Sequence changes in a nanobody designed against a bacterial pyrophosphokinase

The target is bacterial 2-amino-4-hydroxy-6-hydroxymethyldihydropteridine pyrophosphokinase.

Target sequence: MAAIALGSNLESKFGDREANLEEAVRLIRPLGEVTGVSSFYDTEPVGFLEQPRFLNAALLLETELGPVTLLRELLVVERTMGRERVGAVAKGPRVIDLDLLLYVDAMGRDVVMSTEELVLPHPEMQGRRFVLEPLAEIAPGMVNPVLGLAVMEMLHTLRA

Starting nanobody, numbered sequentially rather than by an antibody scheme: QVQLVETGGGLVQPGGSLRLSCTASGFTFSRYYMNWVRQAPGKGLEWLSGIWNNGKPGYYADSVKGRFTISRDNAKNTLYLQMNSLQPDDTAVYFCAKVSLIEEGGVYVAVGGVYWGQGTQVTVSS

Structure prediction before any mutation:
Amino acid sequence: MAAIALGSNLESKFGDREANLEEAVRLIRPLGEVTGVSSFYDTEPVGFLEQPRFLNAALLLETELGPVTLLRELLVVERTMGRERVGAVAKGPRVIDLDLLLYVDAMGRDVVMSTEELVLPHPEMQGRRFVLEPLAEIAPGMVNPVLGLAVMEMLHTLRA
Amino acid sequence: QVQLVETGGGLVQPGGSLRLSCTASGFTFSRYYMNWVRQAPGKGLEWLSGIWNNGKPGYYADSVKGRFTISRDNAKNTLYLQMNSLQPDDTAVYFCAKVSLIEEGGVYVAVGGVYWGQGTQVTVSS
């Protein structure tokens, strides 16, 4: 089971931000079984504030892919949809942004990783309302194993 | 019972340095991955850094990379955070946390709860 964050704040050949999120979900479905997709949330950008507002969502995926393989497949989806990682302004405008947030193994245990390629749990998720609100809609009890806090608990630590 | 006590916080001018300590008791400190986490006023939690039981750093947040150094002394059951080039944005309560992990098949999995200290206040102000 993996929790994935989605974001878009640019139009593309697929349409508006909503169409971009819908296309990303469609491209993710072959990677396993999508068991939940949140509502789409209109939020203020983080970092470079003069960019368009984001549309954010969360997705739950049951998958046989390991966490690193899943990450690489998510990067392929971003590339397919026209996201360039190299040369892009950090936290700048993008057609699609996919982040692996949490990974639970087949035995129900929370995976912790800290490599150059992948940090799990996602190291910034606990401070991001635009991540936690969509995820709390579909998985409020899912746990950040480094903090020992559920998604709803992390959301509660932010300003009301 | 697990106890974690943070010390070394205080008031410091921008550009200054502080060293935080976290003294552990009630468990075999040398067996566990340890974290530093902070919470600034009106903000959420920020995972700053983690360190493996053997003393190798496992993680640094981009916001502190190059300025903060995590370390541990297993003989003294103490976790450290050396904080250099402090800025007003570093003002927060700083917590240490114990995470119960086991290594299986080249990855780590959580097998227990996380225990938190009570925190120490760091204030960076001119």

All structures and effects on binding described here are computed, not measured.

The first candidate carries Y108R. In the binder's CDR3 loop, Tyr108 forms a backbone-to-backbone hydrogen bond with target Val112. The change is predicted to weaken binding greatly, and the starting design remains the running best. No reliable binding arrangement emerges. Arginine has the same backbone groups, so the likely problem is the side chain, which replaces an aromatic ring with a flexible, charged group beside a nonpolar valine.

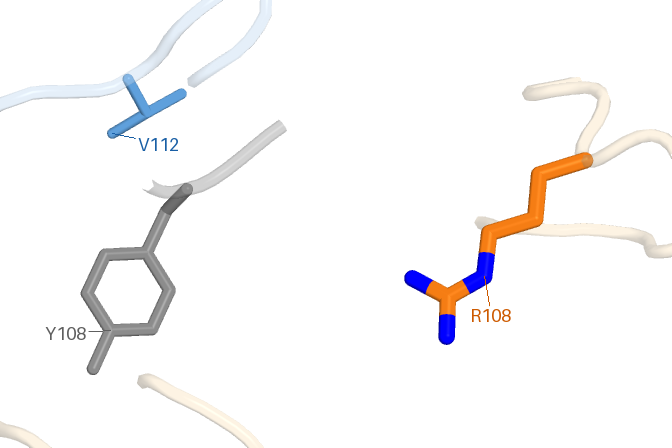
Y108R beside target Val112, with the old side chain in gray, the new one in orange and the target in blue. These views use one predicted model apiece and draw its polar contacts as dashes; the text follows the consensus of the predictions, so the two can differ.

K56R/V99I/V114I alters binder Lys56, which has no regular partner, Val99, which rests on target Val146, and Val114, which lies against target Val146, Leu147 and Gly148. The calculation strongly disfavors this candidate and cannot place it with confidence. The target loop may leave little room for larger side chains, although no single change can be blamed.

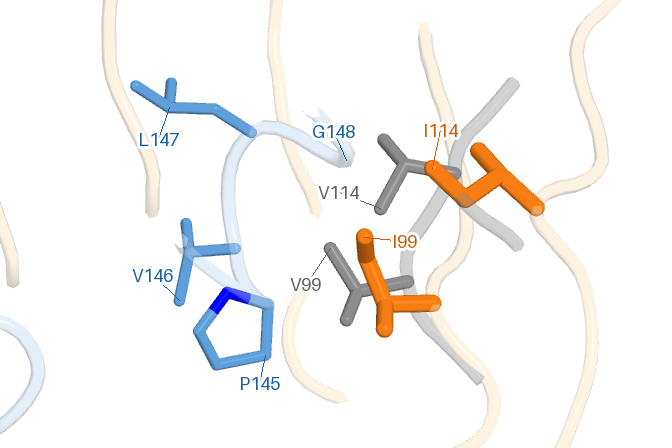
V114I and V99I beside target Pro145, Val146, Leu147 and Gly148.

G106D replaces a CDR3 glycine that makes no consistent contact with the target. The modelled interface improves, and this candidate becomes the running best. Asp106 also lacks a consistent partner, so direct contacts do not explain the gain. Replacing a flexible glycine may help the loop hold its shape.

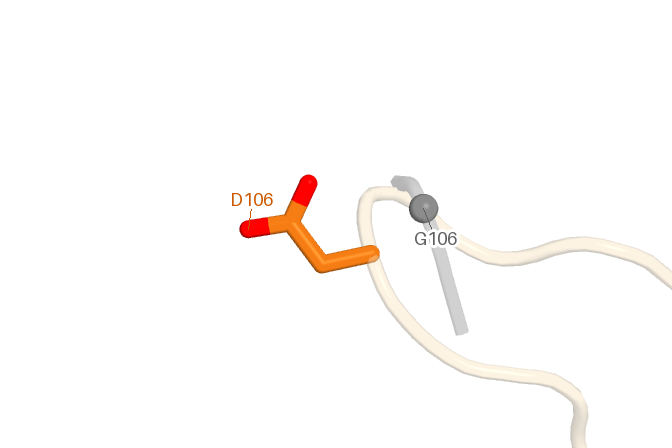
G106D, with no target residue near enough to be drawn.

E104Q/Y108I/V114M involves three CDR3 residues. Glu104 forms a salt bridge with target Arg109, Tyr108 lies against target Val112 and bonds to its backbone, and Val114 meets target Leu147 and Gly148. The candidate is far inferior by the score, and its placement is uncertain. Losing a charge pair, removing a ring and lengthening a compact side chain could each contribute.

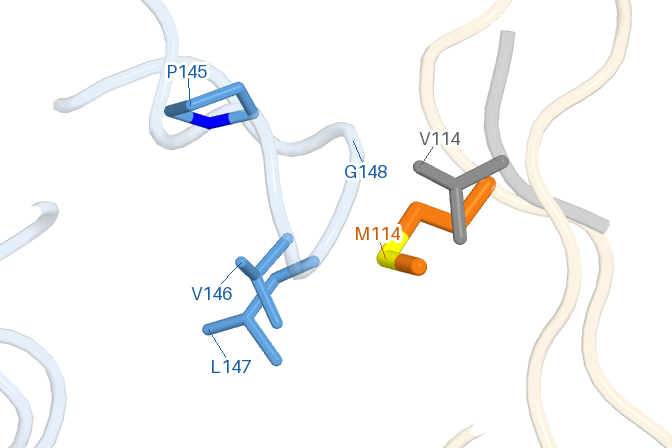
V114M beside target Pro145, Val146, Leu147 and Gly148.

V107Y puts a tyrosine where binder Val107 touches target Val111 and Met113. Predicted binding is essentially unchanged, and the change is not carried forward. Tyr107 keeps both contacts and adds a hydrogen bond to target Asp105. The site appears to have room for a ring, while the new bond may only repay the cost of taking its polar groups out of water.

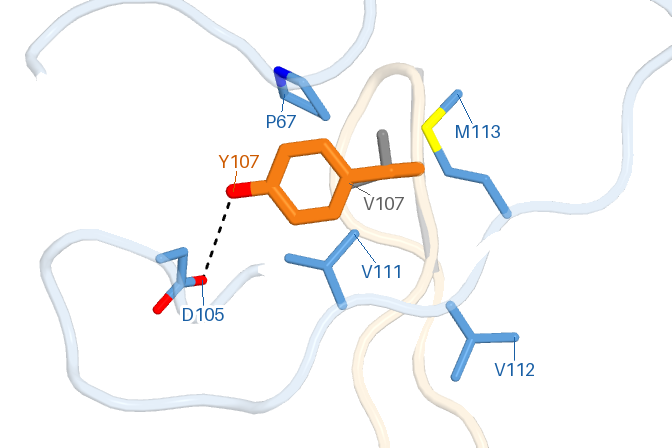
V107Y among target Pro67, Asp105, Val111, Val112 and Met113.

N53G removes a CDR2 side chain that has no lasting contact with the target. The calculation rates it about level with the running best, which stays in place. Gly53 gains no partner, suggesting that this position contributes little to the interface.

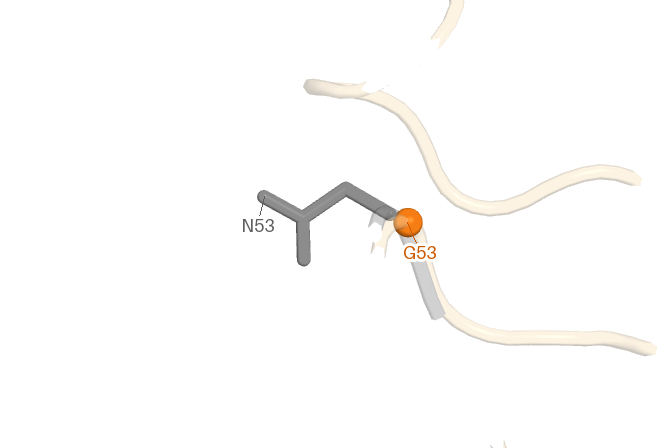
N53G, with no target residue close enough to show.

In L101P/V107I/Y108N, binder Leu101 and Tyr108 both start against target Val112, the tyrosine also bonding to its backbone, while Val107 contacts target Val111 and Met113. The modelled interface deteriorates sharply, and no dependable complex is obtained. Proline restricts the backbone and asparagine is small and polar, so together they may disrupt the nonpolar cover over target Val112.

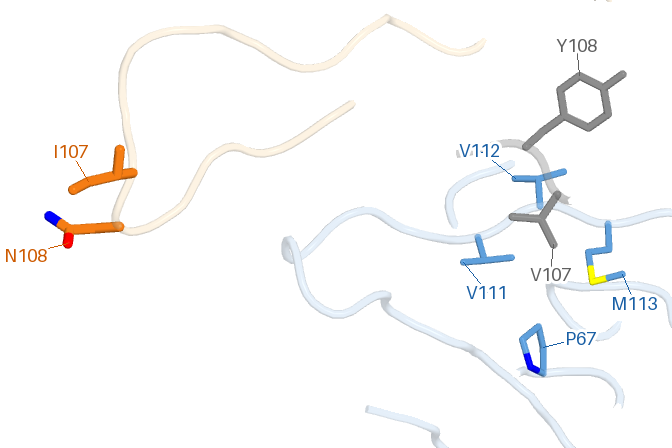
Y108N and V107I near target Pro67, Val111, Val112 and Met113.

R31K/W52F/V107Y changes binder Arg31 and Trp52, neither in regular contact with the target, along with Val107, which sits on target Val111 and Met113. The combination is predicted to strengthen binding, and all three changes join G106D in the running best. Tyr107 retains the valine's partners, while Lys31 and Phe52 acquire none. Because V107Y alone was neutral, the gain probably involves one or both of the other changes, in a way the contacts do not reveal.

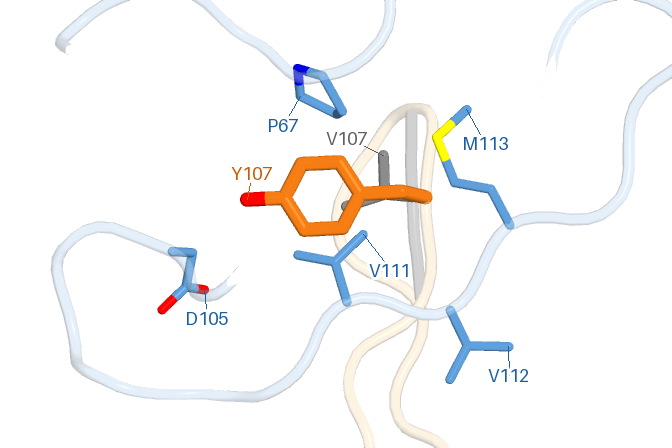
V107Y beside target Pro67, Asp105, Val111, Val112 and Met113.

The next candidate is N35M/V109Y/A110I. Binder Asn35 hydrogen-bonds to the backbone of target Val146, binder Val109 leans on target Arg109, and binder Ala110 pairs its backbone with that of target Asp110. The candidate is heavily disfavored by the calculation and has no well-defined position on the target. Methionine cannot reproduce the asparagine's bond, and two bulkier neighbors may hinder the close approach that backbone pairing requires.

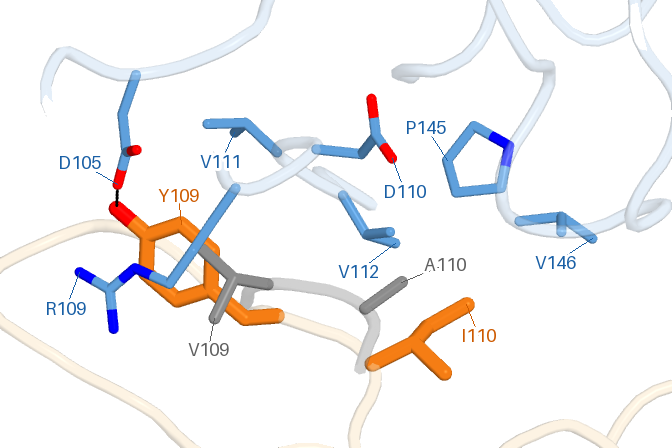
V109Y and A110I near target Arg109, Asp110, Val111, Pro145 and Val146.

S100D/D106G/Y107M affects binder Ser100, which has no consistent partner, Asp106, which now grazes target Met113, and Tyr107, which covers target Val111 and Met113. The modelled interface is about as good as before, and the running best is retained. Met107 contacts target Pro67 and Met113, binder Val109 picks up target Val111, and Asp100 and Gly106 have no regular contacts. Position 107 seems to accept varied hydrophobic side chains, though gains and losses may cancel here.

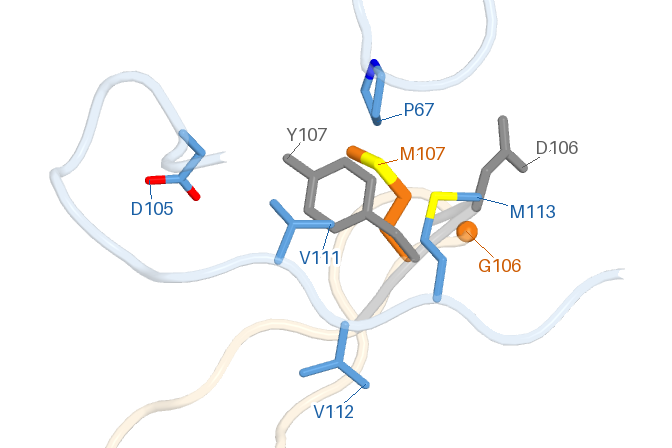
Y107M and D106G near target Pro67, Asp105, Val111, Val112 and Met113.

G58Q/Y59W/L101S spans CDR2 and CDR3. The backbone of binder Gly58 hydrogen-bonds to target Ser114, Tyr59 rests on target Val119 and Pro123, and Leu101 touches target Val112. Binding is predicted to weaken substantially, with no trustworthy pose. Crowding in CDR2 and the loss of the leucine's nonpolar surface are both plausible causes.

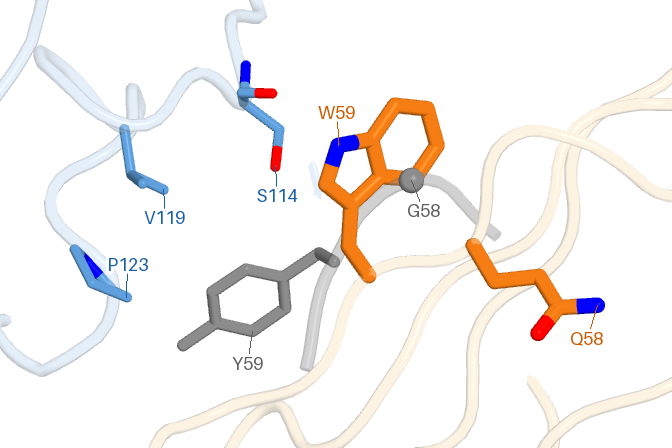
Y59W and G58Q beside target Ser114, Val119 and Pro123.

F52W/L101F/D106G changes binder Phe52, which lacks a regular contact, Leu101, which meets target Val112, and Asp106, which brushes target Met113. The candidate is markedly inferior by the score and cannot be positioned reliably. Two of the changes merely restore starting residues, so suspicion falls mainly on Phe101, whose rigid ring may not fit where leucine does.

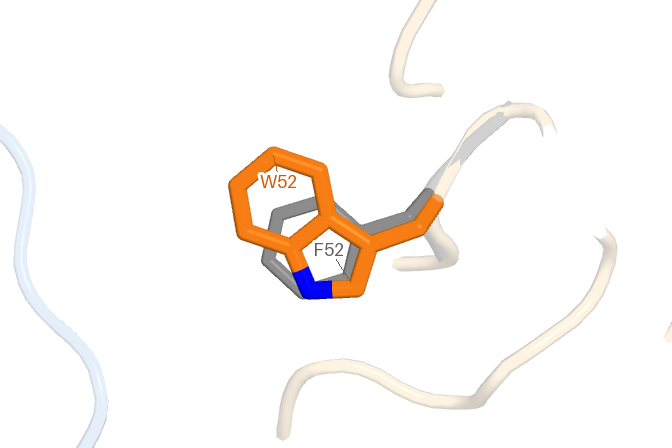
F52W, with no target residue within drawing range.

L101F/D106K/Y108P replaces binder Leu101 and Tyr108, both against target Val112, and Asp106, at the edge of target Met113. The calculation disfavors it by a wide margin. The binder adopts a different pose, with Phe101 on target Tyr41 and Glu137 and Lys106 in a salt bridge with target Glu18. Pro108 contacts target Ser39, Phe40 and Tyr41 and forms a backbone bond with target Asp42. Proline lacks an amide hydrogen and may disrupt the original backbone pairing, a loss that the new contacts apparently do not offset.

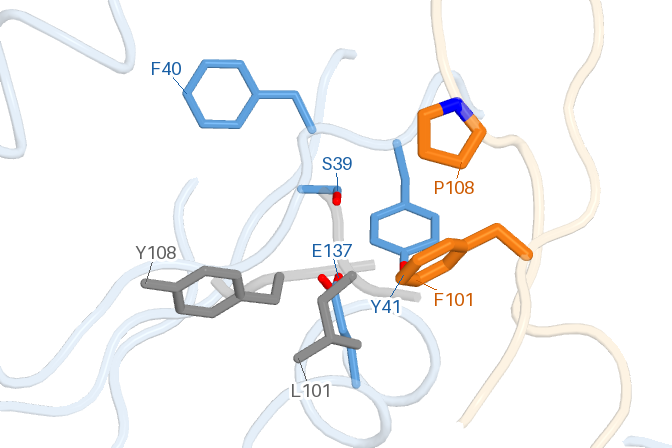
Y108P and L101F with target Ser39, Phe40, Tyr41 and Glu137.

G58Y/E104D/Y108F alters binder Gly58, bonded to target Ser114, Glu104, paired with target Arg109, and Tyr108, set against target Val112. The modelled interface deteriorates greatly. Phe108 preserves the tyrosine's contacts, but Tyr58 loses the hydrogen bond and only skims the target. Asp104 keeps the salt bridge yet lies near the like charge of target Asp105. Binder Phe52 gains contact with target Ser114, while binder Val37 and Tyr59 lose target Leu147 and Val119, respectively. Bulk at position 58 and repulsion at 104 are therefore likelier causes than the missing hydroxyl at 108.

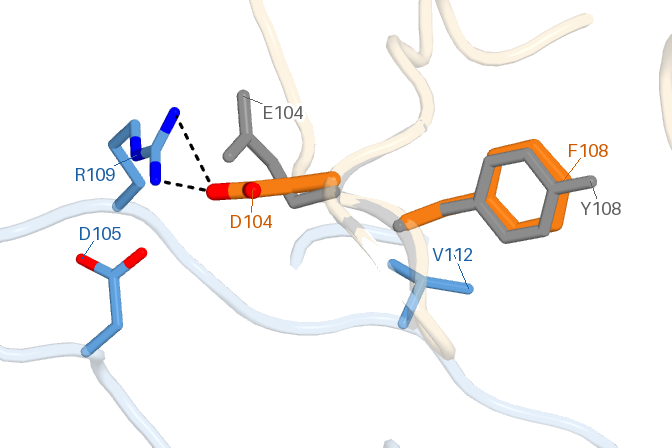
Y108F and E104D beside target Asp105, Arg109 and Val112.

G58T/D106Y/A110Y changes binder Gly58 and Ala110, whose backbones bond to target Ser114 and Asp110, respectively, and Asp106, which lightly touches target Met113. The set is predicted to weaken binding severely. Tyr110 keeps its backbone bond and adds contacts with target Asp110, Val143 and Pro145, but Thr58 and Tyr106 have no stable partners. Binder Tyr108 loses its packing against target Val112, and binder Trp116 its bond to the backbone of target Leu147. The added bulk may shift the binder enough to loosen established contacts.

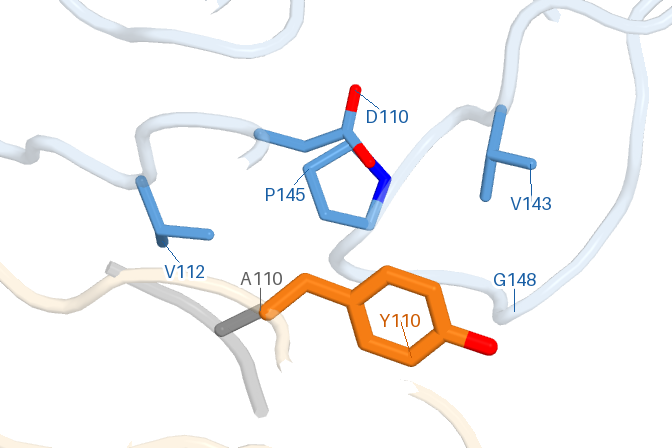
A110Y among target Asp110, Val112, Val143, Pro145 and Gly148.

N35F/Y108W/V109L enlarges binder Asn35, bonded to the backbone of target Val146, Tyr108, on target Val112, and Val109, on target Arg109. By the score, the candidate is far inferior to the running best. Phe35 trades the hydrogen bond for contact with target Val146 and Leu147, Trp108 keeps the tyrosine's interactions, and Leu109 additionally reaches target Val111. However, binder Val37 parts from target Leu147, and binder Glu104 loses its packing and salt bridge with target Arg109. Local gains again seem to cost more valuable contacts nearby.

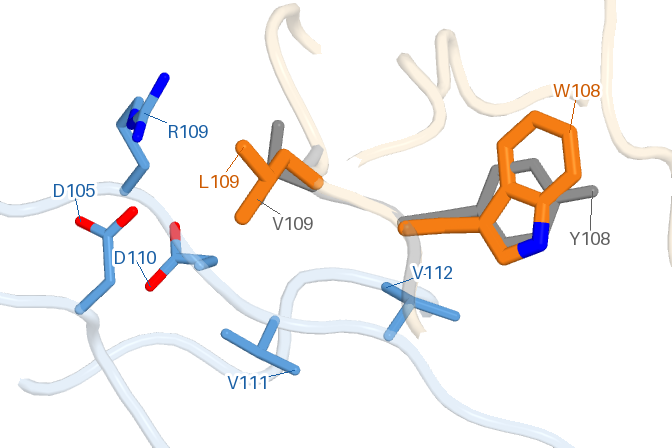
V109L and Y108W beside target Asp105, Arg109, Asp110, Val111 and Val112.

N54D introduces a negative charge at a CDR2 position with no persistent target contact. The calculation shows no clear preference, and the running best stands. Asp54 finds no partner either, which probably explains why its charge matters little.

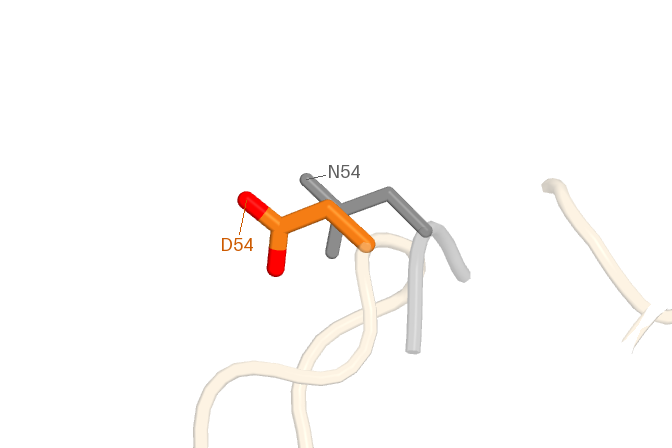
N54D, with no target residue near enough to appear.

S100R/I102E/E103K changes three CDR3 residues, none of which regularly touches the target. The modelled interface improves, and the candidate becomes the running best. The new side chains also lack steady partners, but binder Tyr107 gains a hydrogen bond to target Asp105, while binder Asn35 loses its bond to target Val146. The redistributed charges may adjust the loop's shape or suit the acidic target residues in this region, but the contacts do not settle the cause.

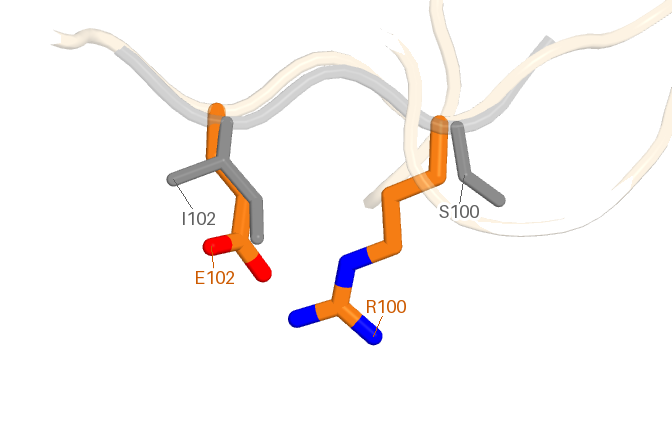
S100R and I102E, with no target residue close enough to be included.

This candidate is the best overall. It carries R31K/W52F/S100R/I102E/E103K/G106D/V107Y, has a confidently modelled interface and is far superior to the starting design by the score.

Final sequence: QVQLVETGGGLVQPGGSLRLSCTASGFTFSKYYMNWVRQAPGKGLEWLSGIFNNGKPGYYADSVKGRFTISRDNAKNTLYLQMNSLQPDDTAVYFCAKVRLEKEGDYYVAVGGVYWGQGTQVTVSS

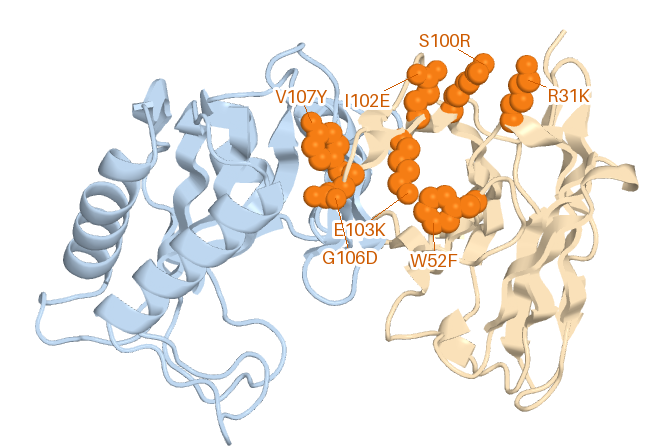
The whole final complex, with the target in pale blue, the binder in pale orange and the side chains that differ from the start as orange spheres.

The predictions favor a binder whose CDR3 runs along target residues 109 to 113, with the backbones of binder Tyr108 and Ala110 bonded to target Val112 and Asp110. Around this pairing they favor leucine at binder position 101, tyrosine at 108, compact side chains at 109 and 110, and a glutamate at 104 that reaches target Arg109. Binder position 107 is more permissive, accepting valine, tyrosine or methionine against target Met113.

A second, largely nonpolar patch places binder Val37, Val114 and Trp116 on the target loop from Val146 to Gly148, with the aromatic Trp47 and Tyr59 of the binder over target Val119 and Pro123. Backbone bonds from binder Leu45 to target Gln126 and from binder Gly58 to target Ser114 complete the interface, and glycine appears to be the preferred residue at 58.

The calculation disfavors arginine at binder position 108. It also disfavors candidates that replace Leu101, put proline at 101 or 108, shorten or neutralize Glu104, or add bulk at 35, 58, 109, 110 or 114, although that evidence comes from combined changes. The predicted gains come from keeping the central contacts intact while varying mostly nearby loop residues that have little direct contact with the target.